# Minibinder design against an actinomycete hemerythrin-like protein

The target is a hemerythrin-like domain-containing protein from Actinomycetes, possibly a single domain of it: MVTHDRATALSIQLTLTHQALRERVAVLRHQLRSGGQGGPPAGSDLLEHCTSFCDALERHHTGEDGGLFPALRRKFPELAPMIDKLAEDHWLIAGILRRVGELATAHNADPAAVAGELDGLAAIMDSHFAFEERRIGSAIDALKATRREIAAAEWLIAGQP

The starting design is a 64-residue minibinder: MLSPEDRAWRREMLERLKPRLAEAVADADTEEGREDIEMYSALIEFYGDEGQRVRLRAVLEAAA

A model of the two together, with the target as the first chain:
């Protein structure tokens, strides 16, 4: 039909980014609890991976807030309430990420406390990603913006290490 | 230990969730409504005080 660039829809790239973030947080939660419960002790590398994950998720959302969401509001004004909800979810998540960062960089960091915050984050993140994929995926693909303009946005790169 | 800033953020978050939870409960027969209920319930269970958790459970029980 058309080039393979169109077959790799931006909504699919978003879903893949979300899947990578889901997998990263699931691995971190498991390792933090295994290291704290009788497996190898959680090392400084694992807690640093937690802060790296938080940075990746924050960059994903700030890229959406700064690029994708304004474009969607402009092209599809009827989506504004939905985009407002999604942006507020980013504010909620950002507060949790700040708490995770504080716990992970504390002098005597406690892996179980970090894992606890990541539990709340994972549930919120999963619901937020599913809503985003379901409600705005078609609109993302309909934006008509060049693939270079949208694909270079921070919102697609945060899921990759 | 929660900083004053963390306590203020939690309070503001939970206040913002009240109308969103009410809307989600009104839409509980949709997948989106159920997903929102799960999200807001997790936020209240993880970050709310016991009074807020009791009120959450009463709201959910009334909607069931």

The site is a helical surface of the target, with nonpolar Trp91, Leu92, Ile96, Ile124 and Phe131 set among charged Lys85, Glu88, Asp89, Arg99, Glu117, Arg134 and Arg135. The binder's helix 1 lies along the stretch from Lys85 to Arg99, and its helix 2 mainly along Glu117 to Arg135. However plausible they look, all structures and binding effects here are predictions, not measurements. Every mutation is in the binder, and each design is made from and compared with the best design so far.

## The surface around target Trp91 and Arg99

The first design changes Asp6 to Arg and Glu61 to Ala. Asp6 forms a salt bridge with target Arg99 and lies near Glu102, while Glu61 has no steady contact with the target. The design ranks worse than the start, and no reliable pose emerges. A positive charge facing Arg99 is a likely problem, though an effect of Ala61 cannot be excluded.

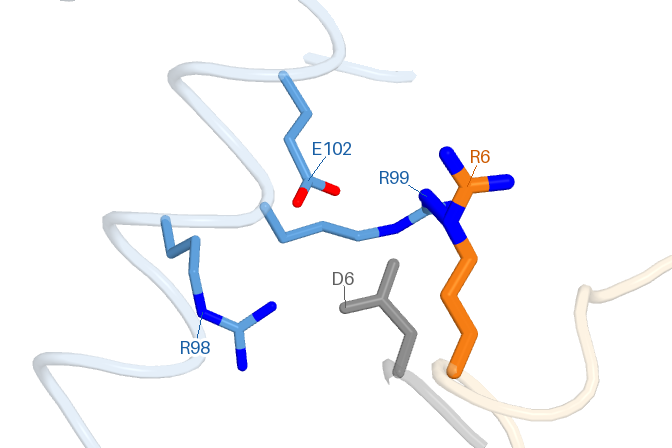
Asp6 to Arg beside Arg98, Arg99 and Glu102, with the old side chain gray, the new one orange and target residues blue. The close-ups each come from a single predicted structure, whose polar contacts are dashed; the discussion ignores those that don't recur across predictions.

Glu12 to Asp comes with Leu43 to Ile. Glu12 rests against target Trp91, and Leu43 against target Ile124. The pair is expected to reduce affinity, and the binder's placement becomes uncertain. Aspartate has less reach than glutamate and isoleucine branches closer to the backbone than leucine, so either could spoil the packing.

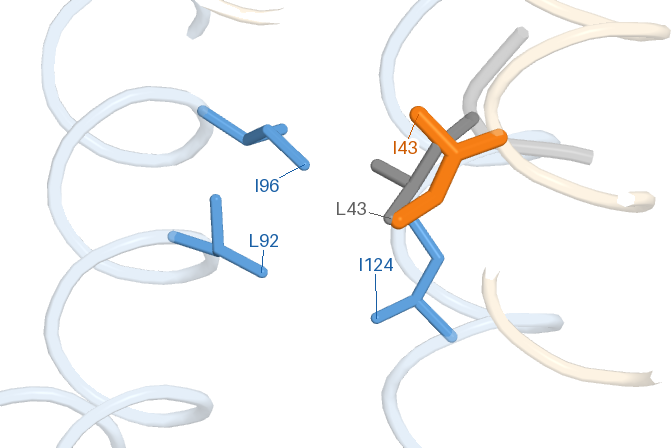
Leu43 to Ile, with target Leu92, Ile96 and Ile124.

Trp9 to Leu and Arg20 to Asp alter two positions in helix 1. Trp9 covers target Trp91, Leu92 and Gly95. Arg20 lies against target Glu88 and forms salt bridges with it and Asp89, close to the like charge of Lys85. This design ranks worse and has no dependable pose. Leucine offers less surface than tryptophan, and Asp20 would probably be repelled by the acidic pair.

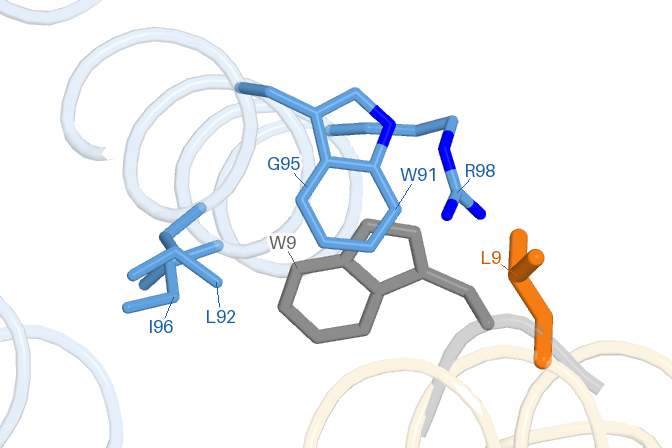
Trp9 to Leu, laid onto the earlier design's pose, with target Trp91, Leu92, Gly95, Ile96 and Arg98.

Next are Met1 to Glu, at a terminus with no steady target contact, and Trp9 to Val, at the contact with target Trp91, Leu92 and Gly95. Affinity is expected to fall, and the complex cannot be modelled with confidence. Trp9 is the likelier cause: glycine leaves room on the target's surface that a broad ring can fill and a small valine cannot.

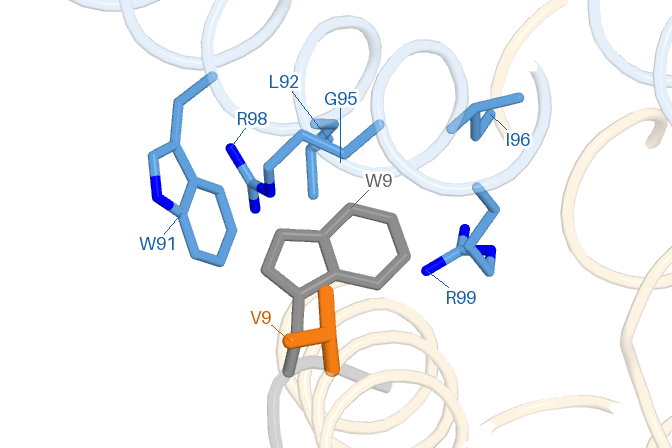
Trp9 to Val near target Trp91, Leu92, Gly95, Ile96, Arg98 and Arg99.

## Contacts with target Ser127, Glu117 and Lys85

Arg16 to Lys is paired with Met39 to Trp. Arg16 lies on target Trp91 and Glu88, forming a salt bridge with the latter, and Met39 touches target Ile124 and Ser127. The result ranks worse, with the pose left in doubt. Lysine keeps the charge but lacks arginine's flat end group, and tryptophan may be too bulky for the space at position 39.

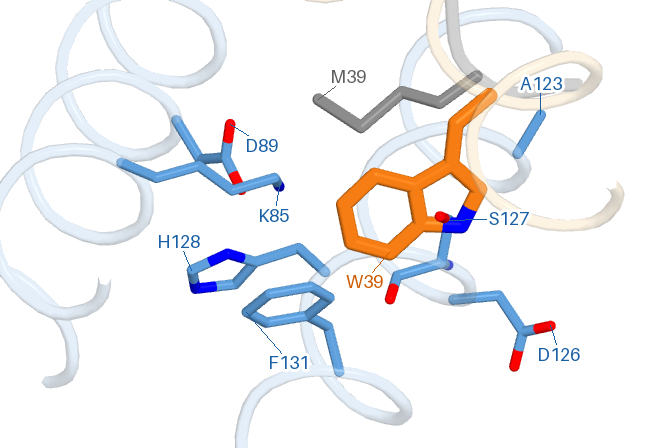
Met39 to Trp, laid onto the earlier design's pose, with target residues including Ala123, Ser127, His128 and Phe131.

Arg10 to Ile and Asp36 to Ser each replace a charged residue. Arg10 pairs with target Glu117 while sitting near Arg99, and Asp36 pairs with target Lys85. Together the mutations are expected to reduce affinity. No trustworthy pose is found, but it may be that both salt bridges go with nothing gained in return.

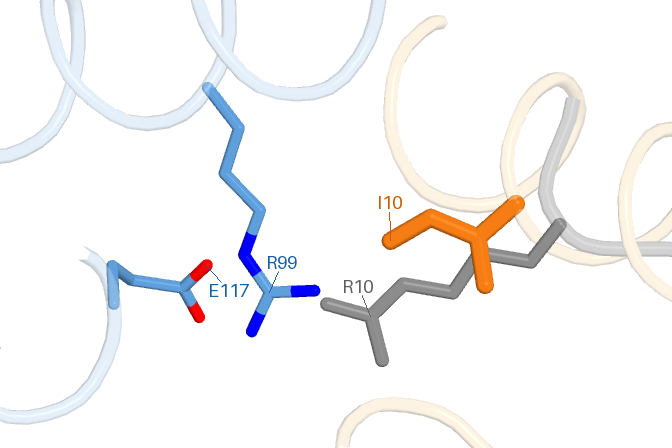
Arg10 to Ile, with target Arg99 and Glu117.

## The face bearing target Glu88 and Asp89

Leu2 to Gln accompanies Arg20 to Asp. Leu2 only grazes target Arg99, whereas Arg20 bridges to target Glu88 and Asp89. The design ranks worse and lacks a well-defined pose. Asp20 has now fared poorly with two different partners, which suggests that an acid is unwelcome opposite these carboxylates.

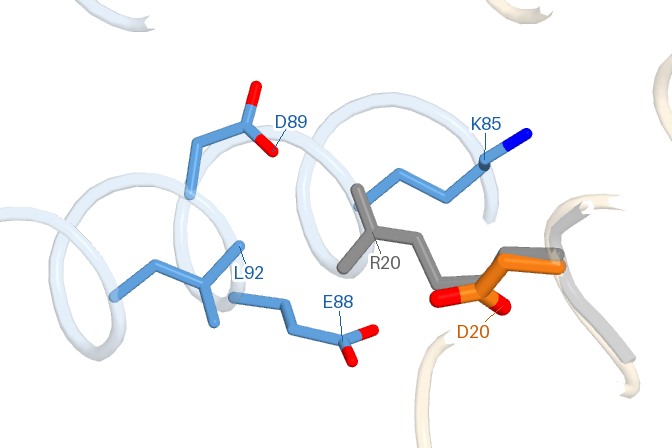
Arg20 to Asp beside target Lys85, Glu88, Asp89 and Leu92.

Another design takes Glu12 to Asp, at the contact with target Trp91, and Arg20 to Glu, opposite target Glu88 and Asp89. It is expected to reduce affinity, and its position on the target is unresolved. Glutamate reverses the charge just as aspartate does, although the shortened residue 12 may also contribute.

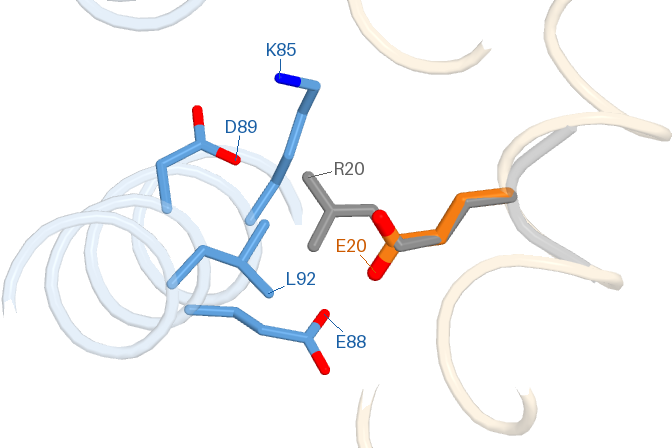
Arg20 to Glu, laid onto the earlier design's pose, with target Lys85, Glu88, Asp89 and Leu92.

Met13 to Ile changes a residue lying on target Trp91 and Leu92, and Arg20 to His changes the partner of target Glu88 and Asp89. The combination ranks worse, without a credible pose. Histidine is short and mostly neutral, so it probably replaces the salt bridges poorly. Isoleucine stays nonpolar but may not reach as far as methionine.

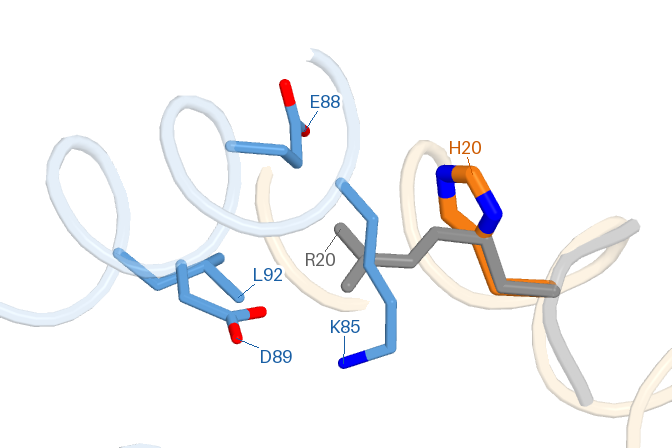
Arg20 to His near target Lys85, Glu88, Asp89 and Leu92.

## The ends of the site, from target Arg99 to Arg135

Asp6 to Gln and Trp9 to Ile fall about a helical turn apart. Asp6 pairs with target Arg99, and Trp9 spreads over target Trp91, Leu92 and Gly95. Lower affinity is expected, and the binding geometry is uncertain. Isoleucine probably shares the shortcoming of leucine and valine in offering too little surface, and the part played by neutral Gln6 cannot be separated out.

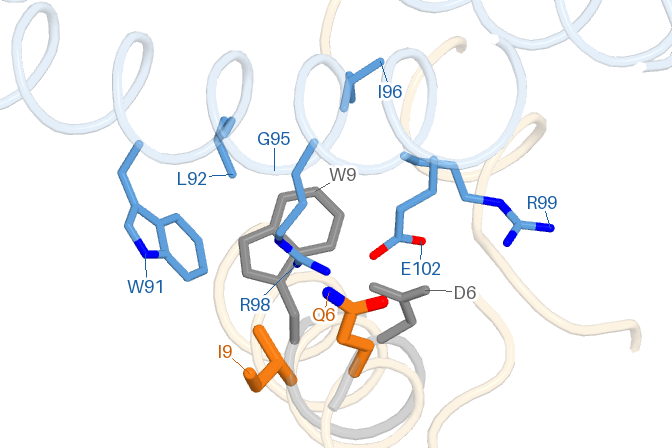
Trp9 to Ile and Asp6 to Gln, laid onto the earlier design's pose, with target residues including Trp91, Leu92, Gly95 and Arg99.

In helix 2, Glu32 to Trp joins Tyr47 to Asp. Glu32 touches target Phe131 and forms salt bridges with Arg134 and Arg135. Tyr47 rests on target Ile96 and hydrogen bonds to Glu117. This design ranks worse and yields no convincing pose. Trp32 cannot balance the arginines' charge, and Asp47 would put an acid near Glu117, so both are plausible causes.

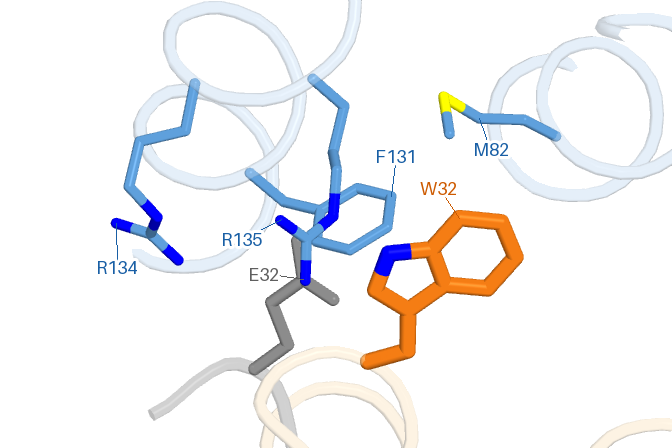
Glu32 to Trp, with target Met82, Phe131, Arg134 and Arg135.

Trp9 to Asp and Arg16 to Tyr both replace residues that touch target Trp91. Trp9 also meets target Leu92 and Gly95, and Arg16 pairs with target Glu88. The mutations are expected to reduce affinity, and the model gives no firm placement. A small acid likely suits the nonpolar patch badly, while tyrosine has no charge to offer Glu88.

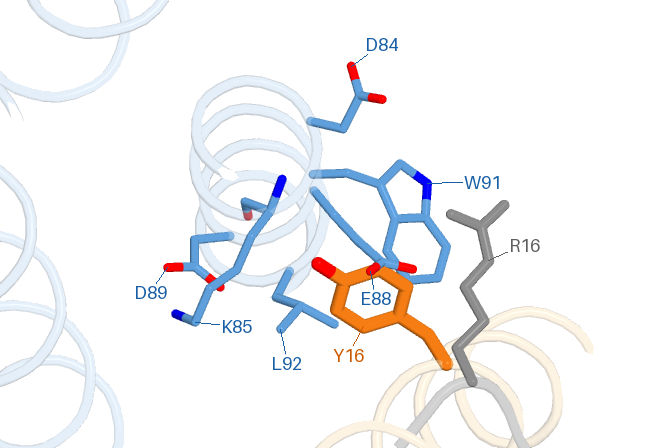
Arg16 to Tyr, laid onto the earlier design's pose, with target residues including Glu88, Asp89, Trp91 and Leu92.

Arg10 to His alters the partner of target Glu117, and Arg20 to Lys the partner of target Glu88 and Asp89. The design ranks worse, and its pose is unreliable. Since lysine is still positive, arginine's reach and forked hydrogen bonding may matter at position 20. The loss could equally come from His10.

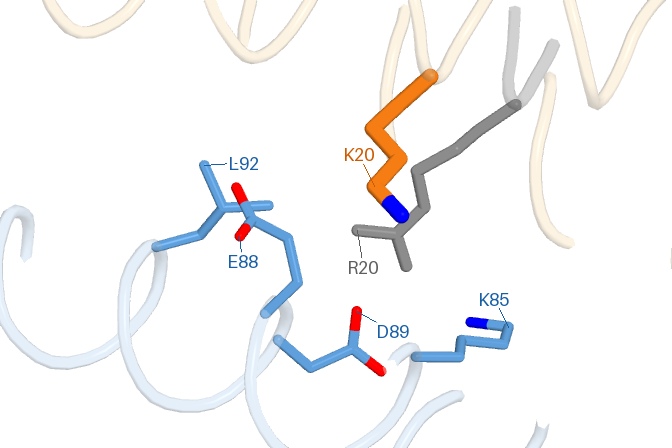
Arg20 to Lys beside target Lys85, Glu88, Asp89 and Leu92.

Trp9 to Leu returns, this time with Glu35 to Val. Trp9 sits over target Trp91, Leu92 and Gly95, and Glu35 forms a salt bridge with target Arg134. Reduced affinity is expected, with no settled pose. The result fits a need for a large ring at position 9, but valine also gives up the charge pairing and is a poor helix former.

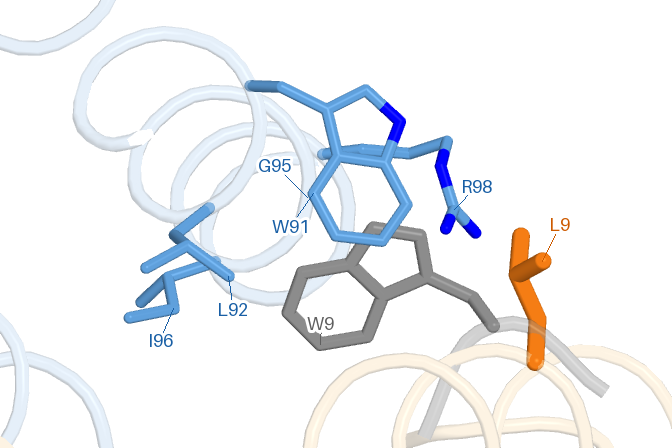
Trp9 to Leu, laid onto the earlier design's pose, near target Trp91, Leu92, Gly95, Ile96 and Arg98.

## The binder's helix 2 and its neighbours in helix 1

Ala42 to Phe and Leu43 to Glu change adjacent residues. Ala42 makes no steady target contact, while Leu43 lies against target Ile124. The design ranks worse and cannot be placed confidently. Burying a carboxylate against isoleucine is probably costly, and the added ring may crowd the interface.

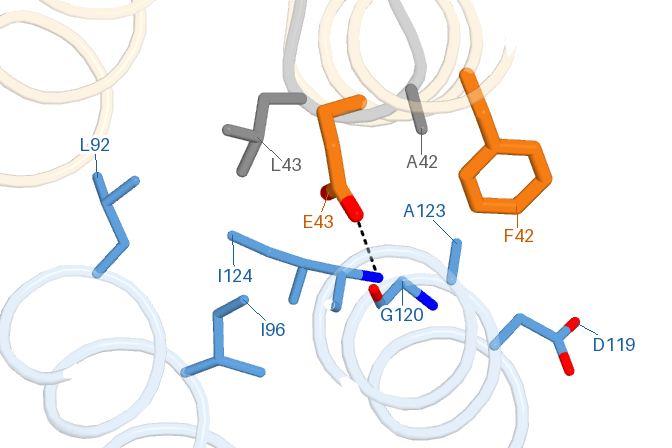
Leu43 to Glu and Ala42 to Phe, with target residues including Gly120, Ala123 and Ile124.

Asp6 to Glu is combined with Asp36 to His. Asp6 forms a salt bridge with target Arg99, near Glu102, and Asp36 forms one with target Lys85. The design ranks better, becoming the best design so far, and both mutations are carried forward. Glu6 stays near Glu102 but loses the bridge to Arg99, while His36 settles against target Phe131. Binder Glu23 takes over the pairing with Lys85, and binder Arg20 stops packing against target Glu88. The new ring contact, which serine could not offer, may explain the gain, though neither mutation is tested alone.

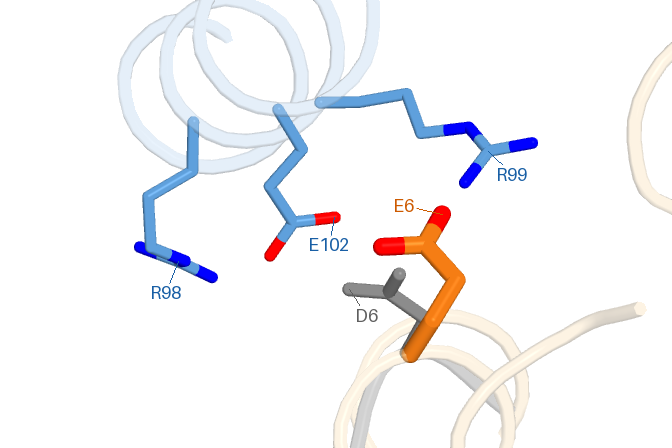
Asp6 to Glu, with target Arg98, Arg99 and Glu102.

Met13 to Phe and Met39 to Ala replace a methionine in each of the two helices. Met13 touches target Trp91 and Leu92, and Met39 touches target Ile124 and Ser127. The pair is expected to enhance affinity greatly, so this is now the best design so far. Phe13 lies on target Leu92 and Ile96, and Ala39 on target Ala123. Elsewhere, binder Glu6 pairs with Arg99, binder Leu43 meets Gly120 and binder Tyr47 packs against Glu117, while binder Trp9 leaves Trp91 and Leu92. A larger ring at 13 and less bulk at 39 may let the helices seat more snugly, which would fit the earlier results with Ile13 and Trp39. The credit belongs to the pair.

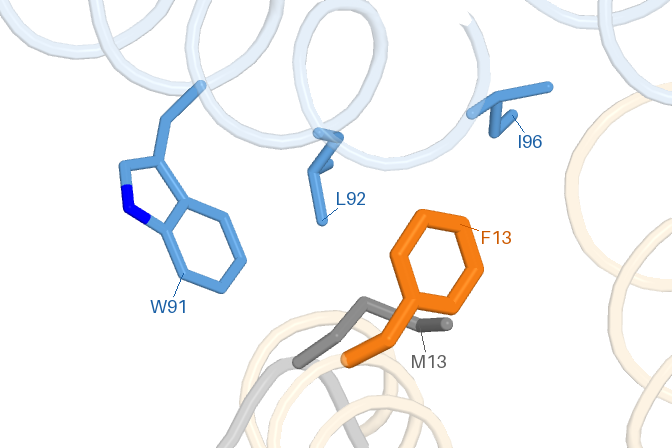
Met13 to Phe beside target Trp91, Leu92 and Ile96.

On this background come Arg16 to Leu and Phe46 to Tyr. Arg16 now rests on target Trp91, and Phe46 on target Gly116 and Glu117. The design ranks worse, so neither mutation is kept. The binder shifts: Leu16 contacts target Glu88, Trp91 and Leu92, and Tyr46 moves to target Arg99 and Glu102, hydrogen bonding to the latter. Binder Glu6 trades Arg99 for Arg98, which also lies near the like charge of binder Arg10, and binder Phe13 leaves Ile96 for Trp91. The new contacts apparently do not repay the loss of the earlier seating.

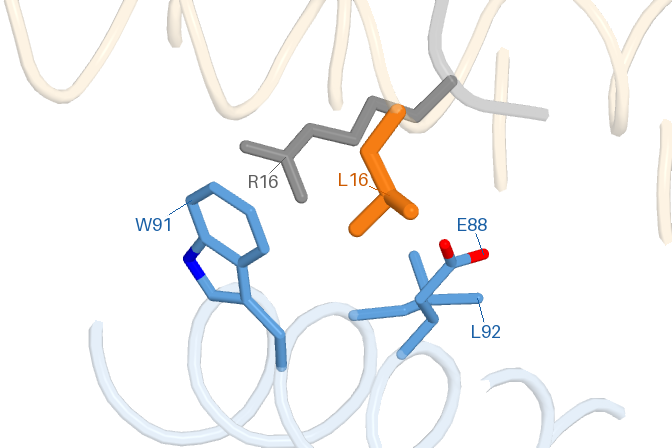
Arg16 to Leu, with target Glu88, Trp91 and Leu92.

Glu32 to Asp is made together with Phe46 to Arg. Glu32 lies against target Phe131 and Arg134 and forms salt bridges with Arg134 and Arg135, while Phe46 covers target Gly116 and Glu117. These mutations are expected to enhance affinity, and both are kept. Asp32 retains the salt bridges and the Phe131 contact. Arg46 preserves the old packing and adds a salt bridge to Glu117 and a hydrogen bond to the Gly116 backbone. Binder Leu17 also reaches target Leu92, and binder Arg20 packs against target Lys85 and Glu88. The polar contacts of Arg46 are a plausible source of the gain, but Asp32 may share in it.

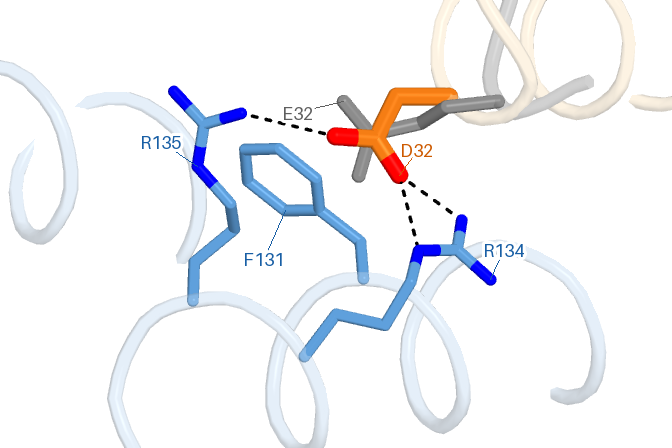
Glu32 to Asp near target Phe131, Arg134 and Arg135.

## The whole interface

The best design overall carries Asp6 to Glu, Met13 to Phe, Glu32 to Asp, Asp36 to His, Met39 to Ala and Phe46 to Arg. It ranks far better than the start, and its interface is predicted with confidence.

Its sequence is: MLSPEERAWRREFLERLKPRLAEAVADADTEDGREHIEAYSALIERYGDEGQRVRLRAVLEAAA

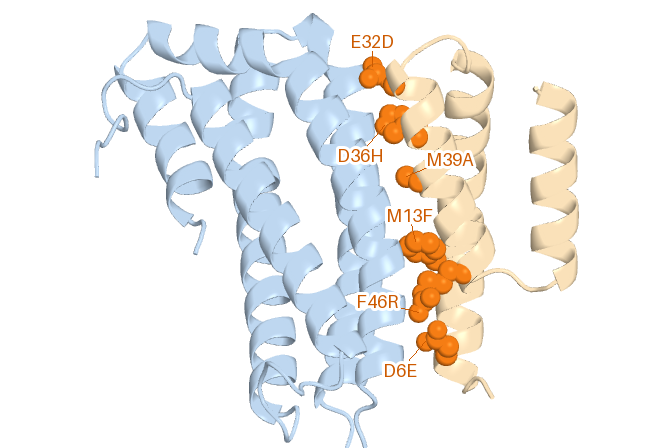
The final complex, with the target pale blue, the binder pale orange and side chains that differ from the start as orange spheres.

Because mutations always come in pairs, preferences at single positions are inferences. In the nonpolar centre, the predictions favor binder Phe13 on target Leu92 and Ile96, Leu17 on Leu92, and Leu43 on Gly120 and Ile124, with a small residue at binder position 39. They also favor keeping binder Trp9, which ends up over target Gly95 and Arg99, and a ring such as His36 against target Phe131.

Around that centre, the predictions favor complementary charges. Acids at binder positions 6, 31, 32 and 35 answer target Arg99, Arg134 and Arg135. Arginines at 16 and 20 pair with target Glu88 and Asp89, and binder Tyr40 also hydrogen bonds to Asp89. Binder Arg46 and Tyr47 engage target Glu117. The changes to avoid, by these predictions, are smaller side chains at 9, replacing the arginines at 10, 16 or 20, bulk at 39, acids at 43 or 47, and reversing or removing the negative charge at 6, 32 or 35.